The target was a bacteriophage tail tape measure C-terminal domain-containing protein from Alphaproteobacteria, possibly a single domain of it.

Target sequence: MTITPINVPDLINQIKTQATAILGQNIETAQGFSQQQLAAMAQQAETIAGGIASGEIRPSLQQFFLDQLKQSAQNFVRVLVGLSLVTAEQLWNGVVGTLWGALSGATGLHFTPPAWGQ

Starting minibinder sequence: DREELLEEILEDFRSLMAILRIFLRRFKRYAKGGDQKAFFFYWLFNLFDSGRRYIRKQFIEAFEDDDDPEEFEEYIEYIDREFDSEEDEFEELR

Predicted structure:
């Protein structure tokens, strides 16, 4: 098994690239985009992954921290102005797919990305 | 039985606080600018508040059918003191 530690700048750029492709425009110019929220999400994912991998996050706490990351992703998507419901769902899937994929790669565990609306 | 549950809750509390302290240290680095300070203060405050509520809920449930309010209050006061101590470090972000 290959463990791929999270590189926060790379994760931020991965999310920006995916979001830009989904929106058809640079996400940084989208009304409501928050660089700070994106940075917090990426750092949150890295810290959660590190804690799970080291055992500092006890199994009973894993879901608490995953719920906090989900709320951060909700905040990131919900503040974007002018998205259709279809585009918002596609953006959600891209963002959480990237974040949970990074968690799985950094821990060697499988984490299922939350569905839109959950 | 209950003493084992309380020990597990305390271990969860210690683990939670260790991780929250990592977030505090890392986000202090991002909060060097003015507008960024306000965002990271509220982000950290909400995370710590969520953690406090989570741990308090575990203790509340552990004492739900118990008539020993002094022991319950001692645990809650301990938890609150630890969280309050960490919140003093938030003043640098505000």
């Amino acid at each position: 098994m290959t463990i791929t530690p999270i590189n926060v700048p790379d994760l931020i750029n991965q999310i920006k690239t995916q979001a830009t492709a989904i929106l058809g425009q640079n996400i940084e110019t989208a009304q409501g985009f928050s660089q700070q929220q994106l940075a917090a999400m990426a750092q949150q994912a890295e810290t959660i992954a590190g804690g799970i991998a080291s055992g500092e996050i006890r199994p009973s706490l894993q879901q608490f921290f995953l719920d906090q990351l989900k709320q951060s992703a909700q905040n990131f998507v919900r503040v974007l102005v002018g998205l259709s419901l279809v585009t918002a769902e596609q953006l959600w899937n891209g963002v959480v797919g990237t974040l949970w994929g990074a968690l799985s790669g950094a821990t060697g565990l499988h984490f299922t990305p939350p569905a839109w609306g959950q | 039985d209950r003493e084992e549950l309380l020990e597990e809750i305390l271990e969860d509390f210690r683990s939670l606080m260790a991780i929250l302290r990592i977030f505090l240290r890392r986000f202090k680095r991002y909060a060097k600018g003015g507008d960024q300070k306000a965002f990271f203060f509220y982000w950290l405050f909400n995370l710590f508040d969520s953690g406090r509520r989570y741990i308090r809920k575990q203790f509340i449930e552990a004492f739900e059918d118990d008539d020993d309010p002094e022991e319950f209050e001692e645990y809650i006061e301990y938890i609150d003191r630890e969280f309050d101590s960490e919140e003093d470090e938030f003043e640098e972000l505000r």

All structures and binding effects described here were predicted by computation, not measured in a laboratory.

The first variant combined the binder edits Leu20Ile and Tyr30Asn, and its predicted affinity fell sharply relative to the starting design. Tyr30, on the binder's first helix, had lain against target Gln43 and hydrogen-bonded to it, whereas the shorter asparagine only grazed that residue. Neither side chain at position 20 touched the target consistently. Losing the large ring may have mattered, as may introducing a β-branched residue into the helix, but the two effects could not be separated.

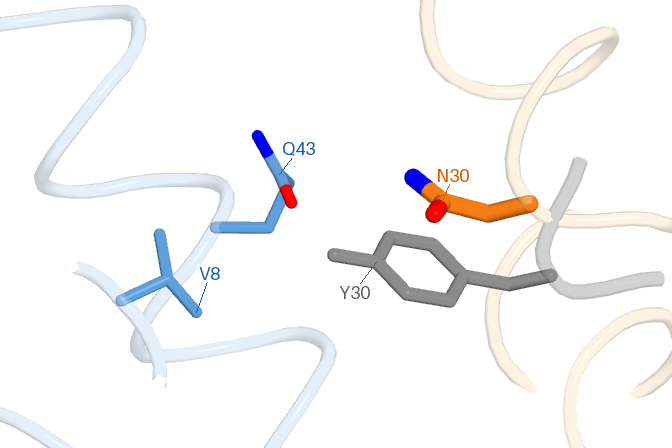
Tyr30Asn with target Val8 and Gln43, showing the old side chain in gray, the new one in orange and target residues in blue. These views use one predicted model apiece and draw its polar contacts as dashes; a bond that most other predictions lack is treated as absent in the text.

Phe39Leu and Tyr54Ile, both on the binder's second helix, were together predicted to diminish binding greatly. Leu39 kept the phenylalanine's contacts with target Gln36 and Gln37 but did not reach Ala40. Ile54 still met target Phe64, while giving up the tyrosine's contact with Leu61 and its hydrogen bond to the Ser60 backbone. Each edit replaced a broad ring with a smaller aliphatic group, which probably covered the target less well.

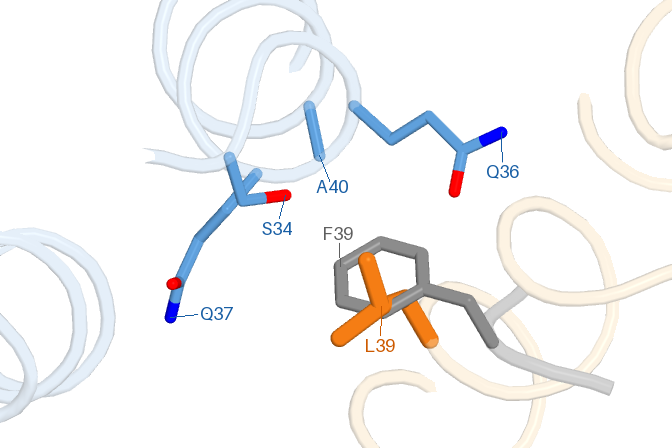
Phe39Leu with target Ser34, Gln36, Gln37 and Ala40.

With Asp12Trp and Ser50Met, predicted affinity dropped steeply. Binder Asp12 had formed a salt bridge with target Arg58 and a hydrogen bond with Ser60. Tryptophan bonded to the Ser60 backbone and extended to Phe64, but had no charge to offer the arginine. Met50 added target Gln68 to the serine's contact with Phe64. The binder shifted on the target, and its Ser15 let go of target Glu56 and Arg58, suggesting that the added bulk did not fit the original arrangement.

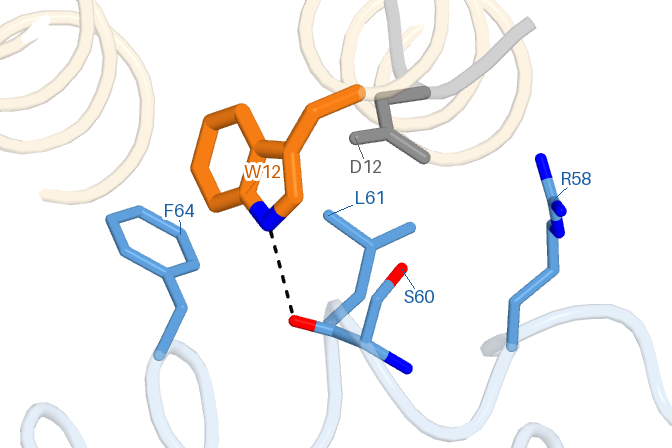
Asp12Trp with target Arg58, Ser60, Leu61 and Phe64.

A variant carrying Glu8Leu and Phe27Leu was predicted to bind far more weakly than the parent sequence. Binder Glu8 had formed a salt bridge with target Arg58, which the neutral leucine merely brushed. Further along the first helix, Phe27 had covered target Ala40 and Gln43, whereas Leu27 made no lasting contact. Either the lost charge pair or the lost aromatic surface could have been responsible.

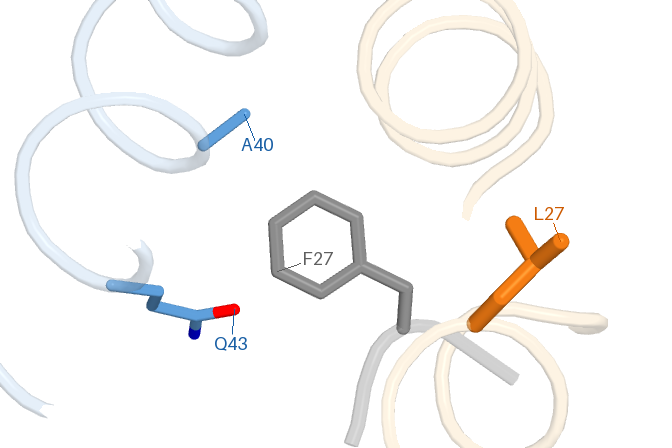
Phe27Leu with target Ala40 and Gln43.

The single edit Ser50Ile caused a large fall in predicted affinity. Both serine and isoleucine touched target Phe64 from the second helix, so the greater hydrophobicity brought no new partner. Meanwhile, binder Leu16 separated from target Leu61, and binder Trp43 from target Ala40. The position seemed to have little spare room, and a bulkier side chain may have disturbed the fit of both helices.

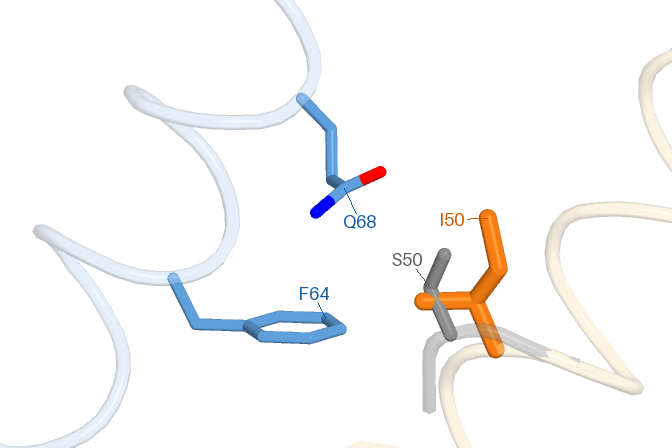
Ser50Ile with target Phe64 and Gln68.

Arg26His was predicted to boost binding. On the first helix, Arg26 had formed a salt bridge with target Glu46 and a hydrogen bond with Thr47. Histidine gave up both and rested against target Gln43, while binder Phe39 lost its contact with target Ala40. The contacts alone did not explain the gain, although a compact ring may cost less to immobilize and shield from water than a long, charged chain. This variant became the parent sequence.

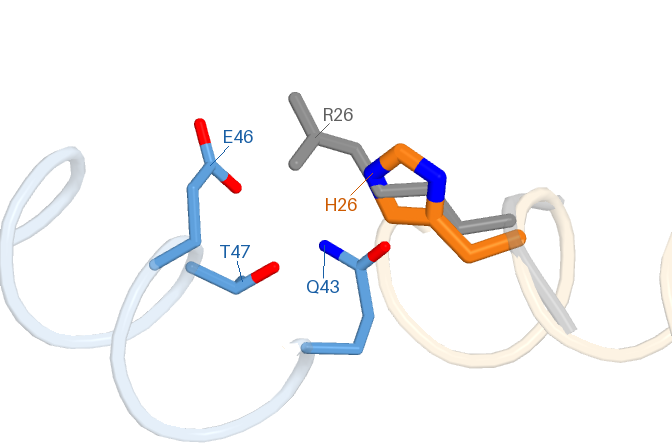
Arg26His with target Gln43, Glu46 and Thr47.

Adding Ile19Leu and Phe40Trp to the new parent sequence lowered predicted affinity substantially. Leu19 touched the same target residues as isoleucine had: Glu56, Ile57 and Phe65. On the second helix, Trp40 exchanged the phenylalanine's contact with target Gln36 for contacts with Ala40 and Gln44. Binder Leu16, Ile22 and Phe27 each lost a partner, so the larger ring may have displaced the first helix, though the altered branching at position 19 could also have contributed.

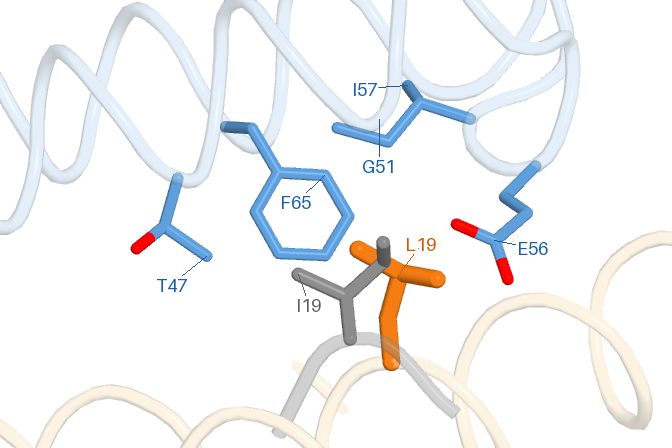
Ile19Leu with target Thr47, Gly51, Glu56, Ile57 and Phe65.

Tyr30Trp left predicted affinity essentially unchanged. The indole stayed against target Gln43 and also reached Ala39, but the tyrosine's hydrogen bond to Gln43 disappeared. The site evidently accommodated a larger aromatic group without rewarding it, and Tyr30 was retained.

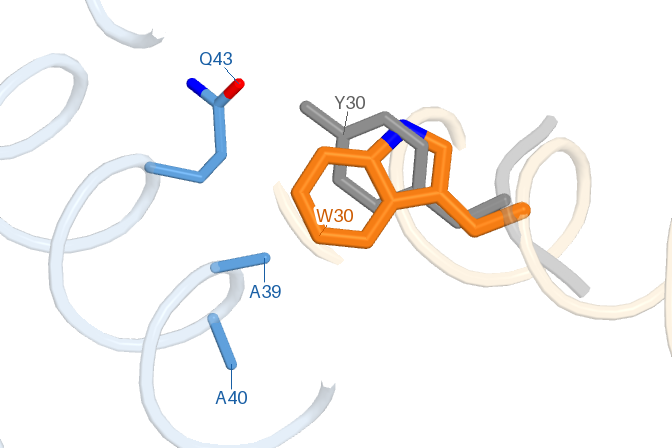
Tyr30Trp with target Ala39, Ala40 and Gln43.

Glu11Ala likewise had no appreciable effect on predicted binding and was not adopted. In the parent sequence, binder Glu11 lay alongside target Arg58 and formed a salt bridge with it; alanine preserved only the nonpolar contact. That charge pair appeared dispensable, perhaps because the neighboring binder Asp12 also paired with the arginine.

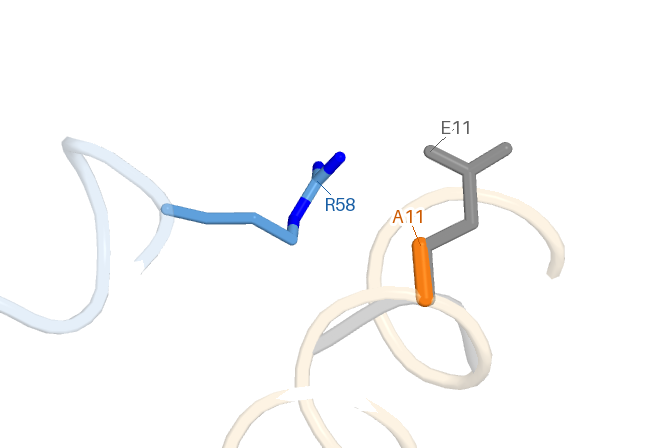
Glu11Ala with target Arg58.

Predicted affinity fell with Phe40Gln. Binder Phe40 had leaned on target Gln36, but the flexible, polar glutamine found no stable partner. On the first helix, Ile22 lost target Thr47, and Phe27 lost target Ala40 and Gln43. The phenyl ring may therefore have helped to position the other helix as well as touching the target itself.

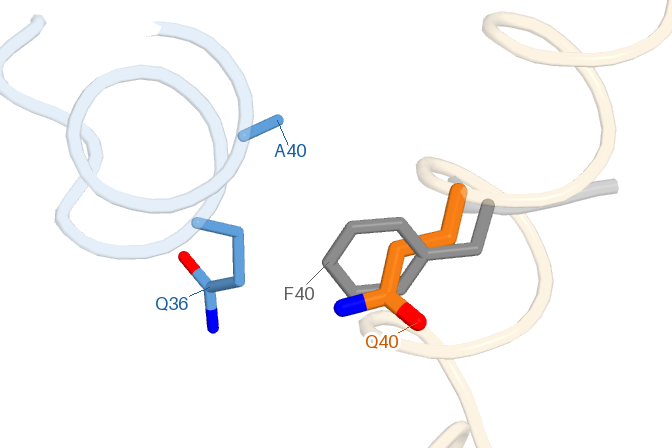
Phe40Gln with target Gln36 and Ala40.

The pair Ser15Gln and Leu47Tyr was predicted to diminish binding severely. Binder Ser15 had hydrogen-bonded to the backbone of target Glu56 and sat against Arg58, while binder Leu47 had contacted target Gln68. The variant could not be placed reliably on the target, so its new contacts were unknown. Both edits enlarged interface side chains, making crowding a plausible but unconfirmed cause.

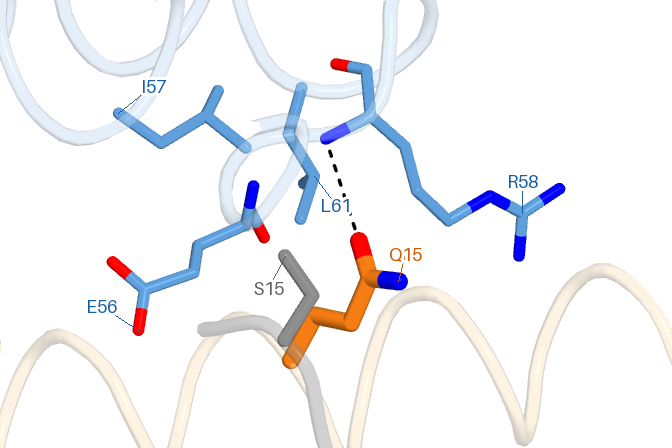
Ser15Gln with target Glu56, Ile57, Arg58 and Leu61.

Leu16Ala together with Asp68Glu produced a steep decline in predicted affinity. Binder Leu16 had nestled into a hydrophobic patch formed by target Leu61, Phe64 and Phe65, of which alanine reached only Leu61. Binder position 68 lay in a loop and had no persistent target contact in either form. Uncovering the two phenylalanines was the likelier cause, although the edits were not tested separately.

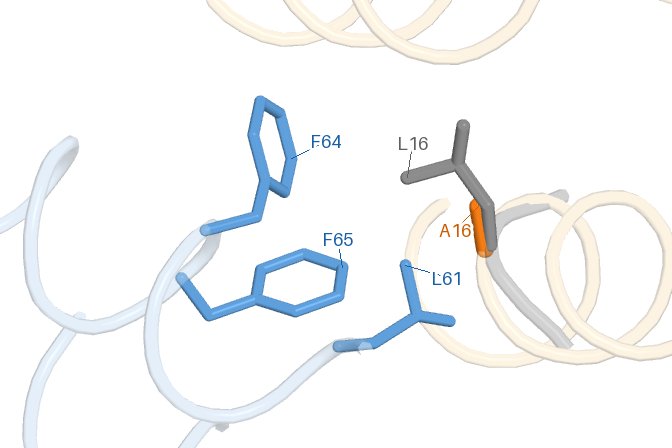
Leu16Ala with target Leu61, Phe64 and Phe65.

Phe39Leu, now tested alone, was again predicted to weaken binding greatly. Leucine touched target Gln36 and Gln37 just as phenylalanine did in the parent sequence, so the local contacts offered little explanation. Elsewhere, binder Leu16 lost target Leu61 and binder Phe27 lost target Ala40 and Gln43, hinting that leucine altered how the helices sat on the target.

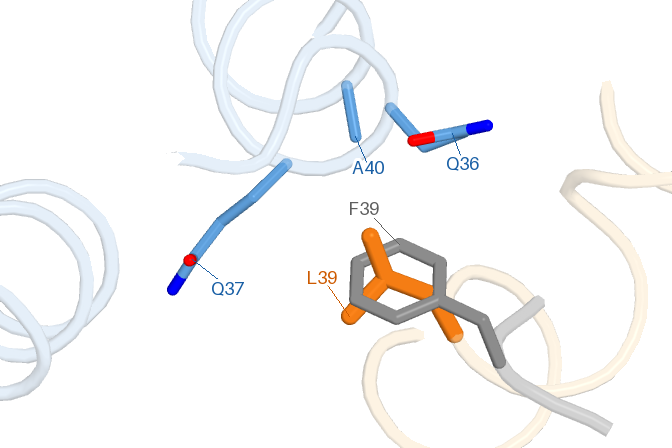
Phe39Leu with target Gln36, Gln37 and Ala40.

When Phe39Gln was combined with Leu47Thr, predicted affinity stayed about level. Gln39 made only glancing contact with target Gln37 and Val79, while Thr47 kept the leucine's contact with target Gln68 and added a hydrogen bond to it. Binder Phe23 gained target Ile48, but Phe27 again lost its partners. The new interactions may have offset the losses, and the result showed that a ring at position 39 was not required in every context. Neither edit was carried forward.

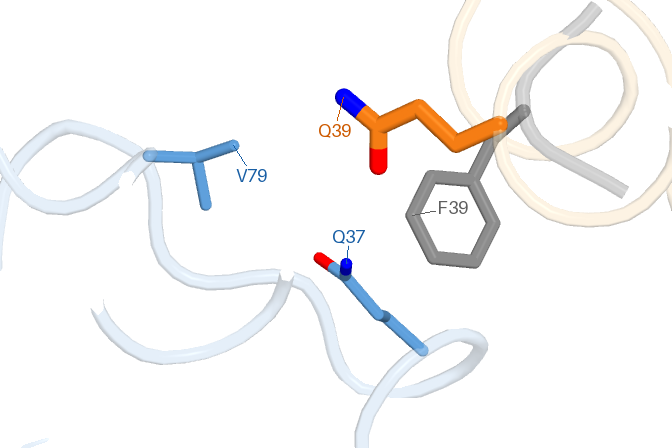
Phe39Gln with target Gln37 and Val79, the old binder overlaid on the new pose.

Tyr30Phe made no clear difference to predicted binding, and the parent sequence was kept. Without the hydroxyl group, the hydrogen bond to target Gln43 vanished and the ring only skimmed that residue. Since tryptophan had also been tolerated, that bond seemed unimportant. An aromatic group may have been sufficient here, which was consistent with the poor showing of the asparagine-containing variant.

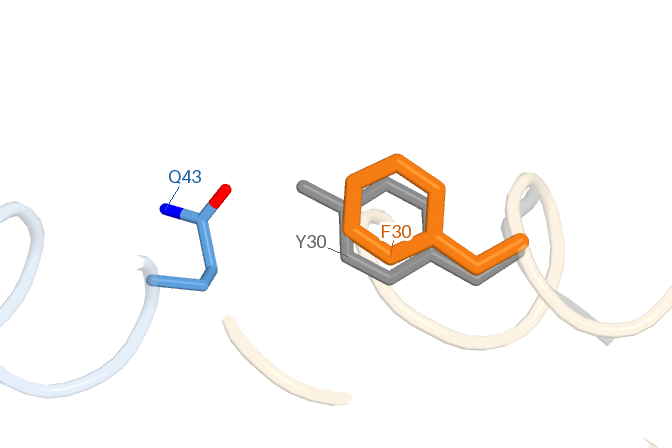
Tyr30Phe with target Gln43.

The charge reversal Glu11Lys was predicted to be roughly neutral for binding and was not retained. Lysine lost the salt bridge but still lay against target Arg58, and binder His26 gained a hydrogen bond to target Gln43. The long side chain could presumably point its charge toward the solvent, away from the arginine.

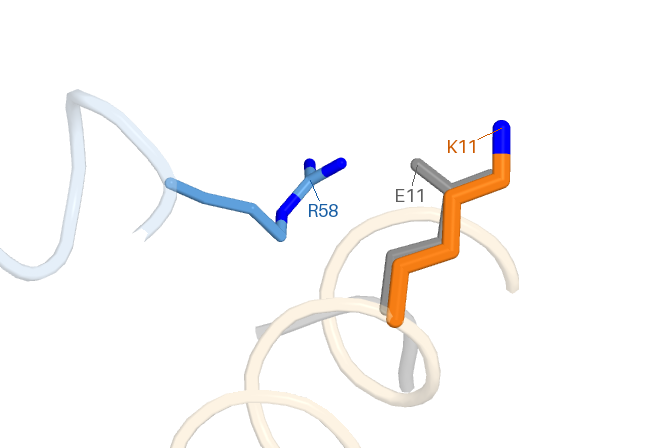
Glu11Lys with target Arg58.

Predicted affinity rose with Trp43Phe and Tyr54Phe, both on the second helix. Binder Phe43 maintained the tryptophan's contacts with target Ala40 and Gln44. Phe54 remained against target Leu61 and Phe64 but could no longer hydrogen-bond to the Ser60 backbone. Elsewhere, binder His26 formed a hydrogen bond with target Gln43, and binder Asp12 lost contact with target Leu61. Smaller rings without polar groups may have fitted the same surfaces more easily, although neither edit could be credited alone. Both were carried into the parent sequence.

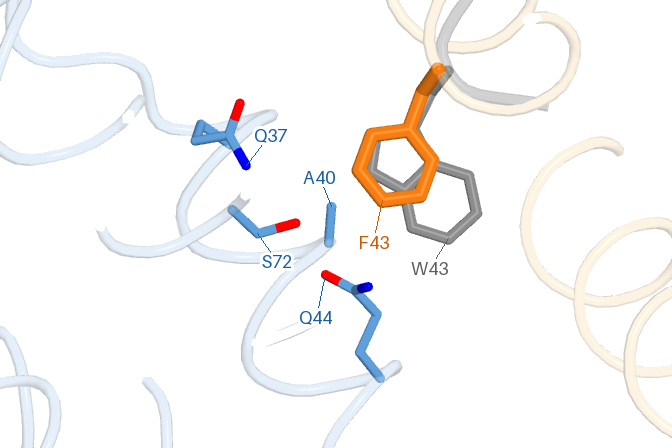
Trp43Phe with target Gln37, Ala40, Gln44 and Ser72.

On this background, Ser15Ala and Phe23Trp were predicted to diminish binding. Ala15 lost the serine's hydrogen bond to the target Glu56 backbone and its contact with Arg58, retaining only faint contact with Glu56 and Leu61. Trp23 kept target Gln44, Thr47 and Phe65, and added Ile48 and a hydrogen bond to Thr47. However, binder Ile22 separated from Thr47. The extra contacts apparently failed to make up for the missing serine hydroxyl, the strain of fitting a larger ring, or both.

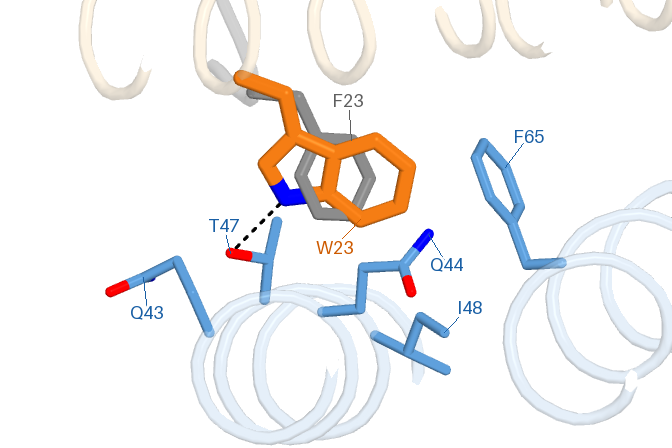
Phe23Trp with target Gln43, Gln44, Thr47, Ile48 and Phe65.

Glu11Lys was retested in the updated parent sequence, and predicted affinity again held steady. As before, lysine touched target Arg58 without the glutamate's salt bridge, supporting the view that charge mattered little at this binder position. Glu11 was left in place.

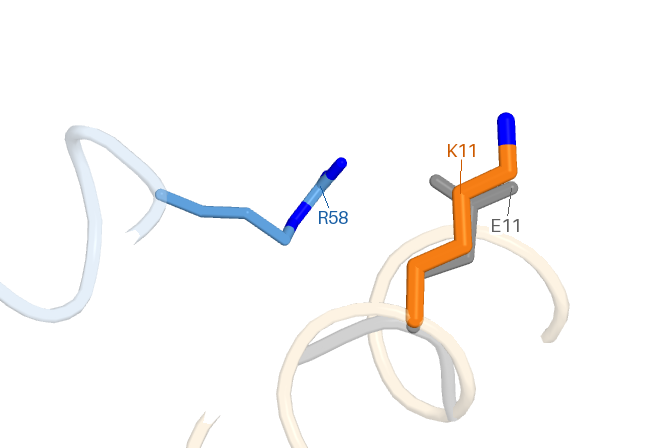
Glu11Lys with target Arg58.

The best design overall carried Arg26His, Trp43Phe and Tyr54Phe. It was predicted to bind far better than the starting design, and its interface was modelled with confidence.

Final minibinder sequence: DREELLEEILEDFRSLMAILRIFLRHFKRYAKGGDQKAFFFYFLFNLFDSGRRFIRKQFIEAFEDDDDPEEFEEYIEYIDREFDSEEDEFEELR

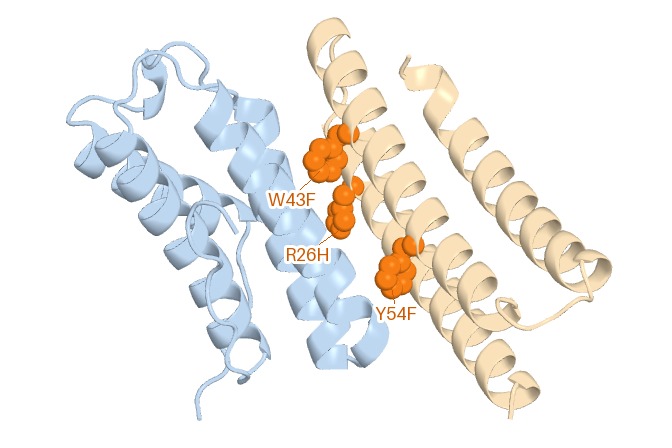
The final complex, with the target in pale blue, the binder in pale orange and side chains that differ from the start as orange spheres.

Taken together, the predictions favored a binder that covered the target's Leu61, Phe64 and Phe65 patch with well-fitted hydrophobic side chains, supplied by Leu16, Ile19, Phe23 and Phe54. Along the target helix running from Gln36 to Thr47, they favored moderately sized rings: histidine at binder position 26, phenylalanine at 27, 39, 40 and 43, and any of tyrosine, phenylalanine or tryptophan at 30. Near the target's Glu56 to Ser60 segment, the best design kept the short polar residues Asp12, paired with Arg58 and Ser60, and Ser15, bonded to the Glu56 backbone. Many of these preferences rested on paired edits and were correspondingly tentative.

The clearest changes to avoid, each tested alone, were isoleucine in place of the small Ser50, leucine at position 39 and glutamine at position 40. Paired edits also argued against shrinking Leu16 or adding bulk at positions 12, 15, 23, 40 and 47. Position 11 tolerated acidic, neutral and basic side chains, and the best design did without the original polar bonds at positions 26 and 54. The predictions thus appeared to favor a close fit of both binder helices over additional salt bridges, hydrogen bonds or sheer side-chain size.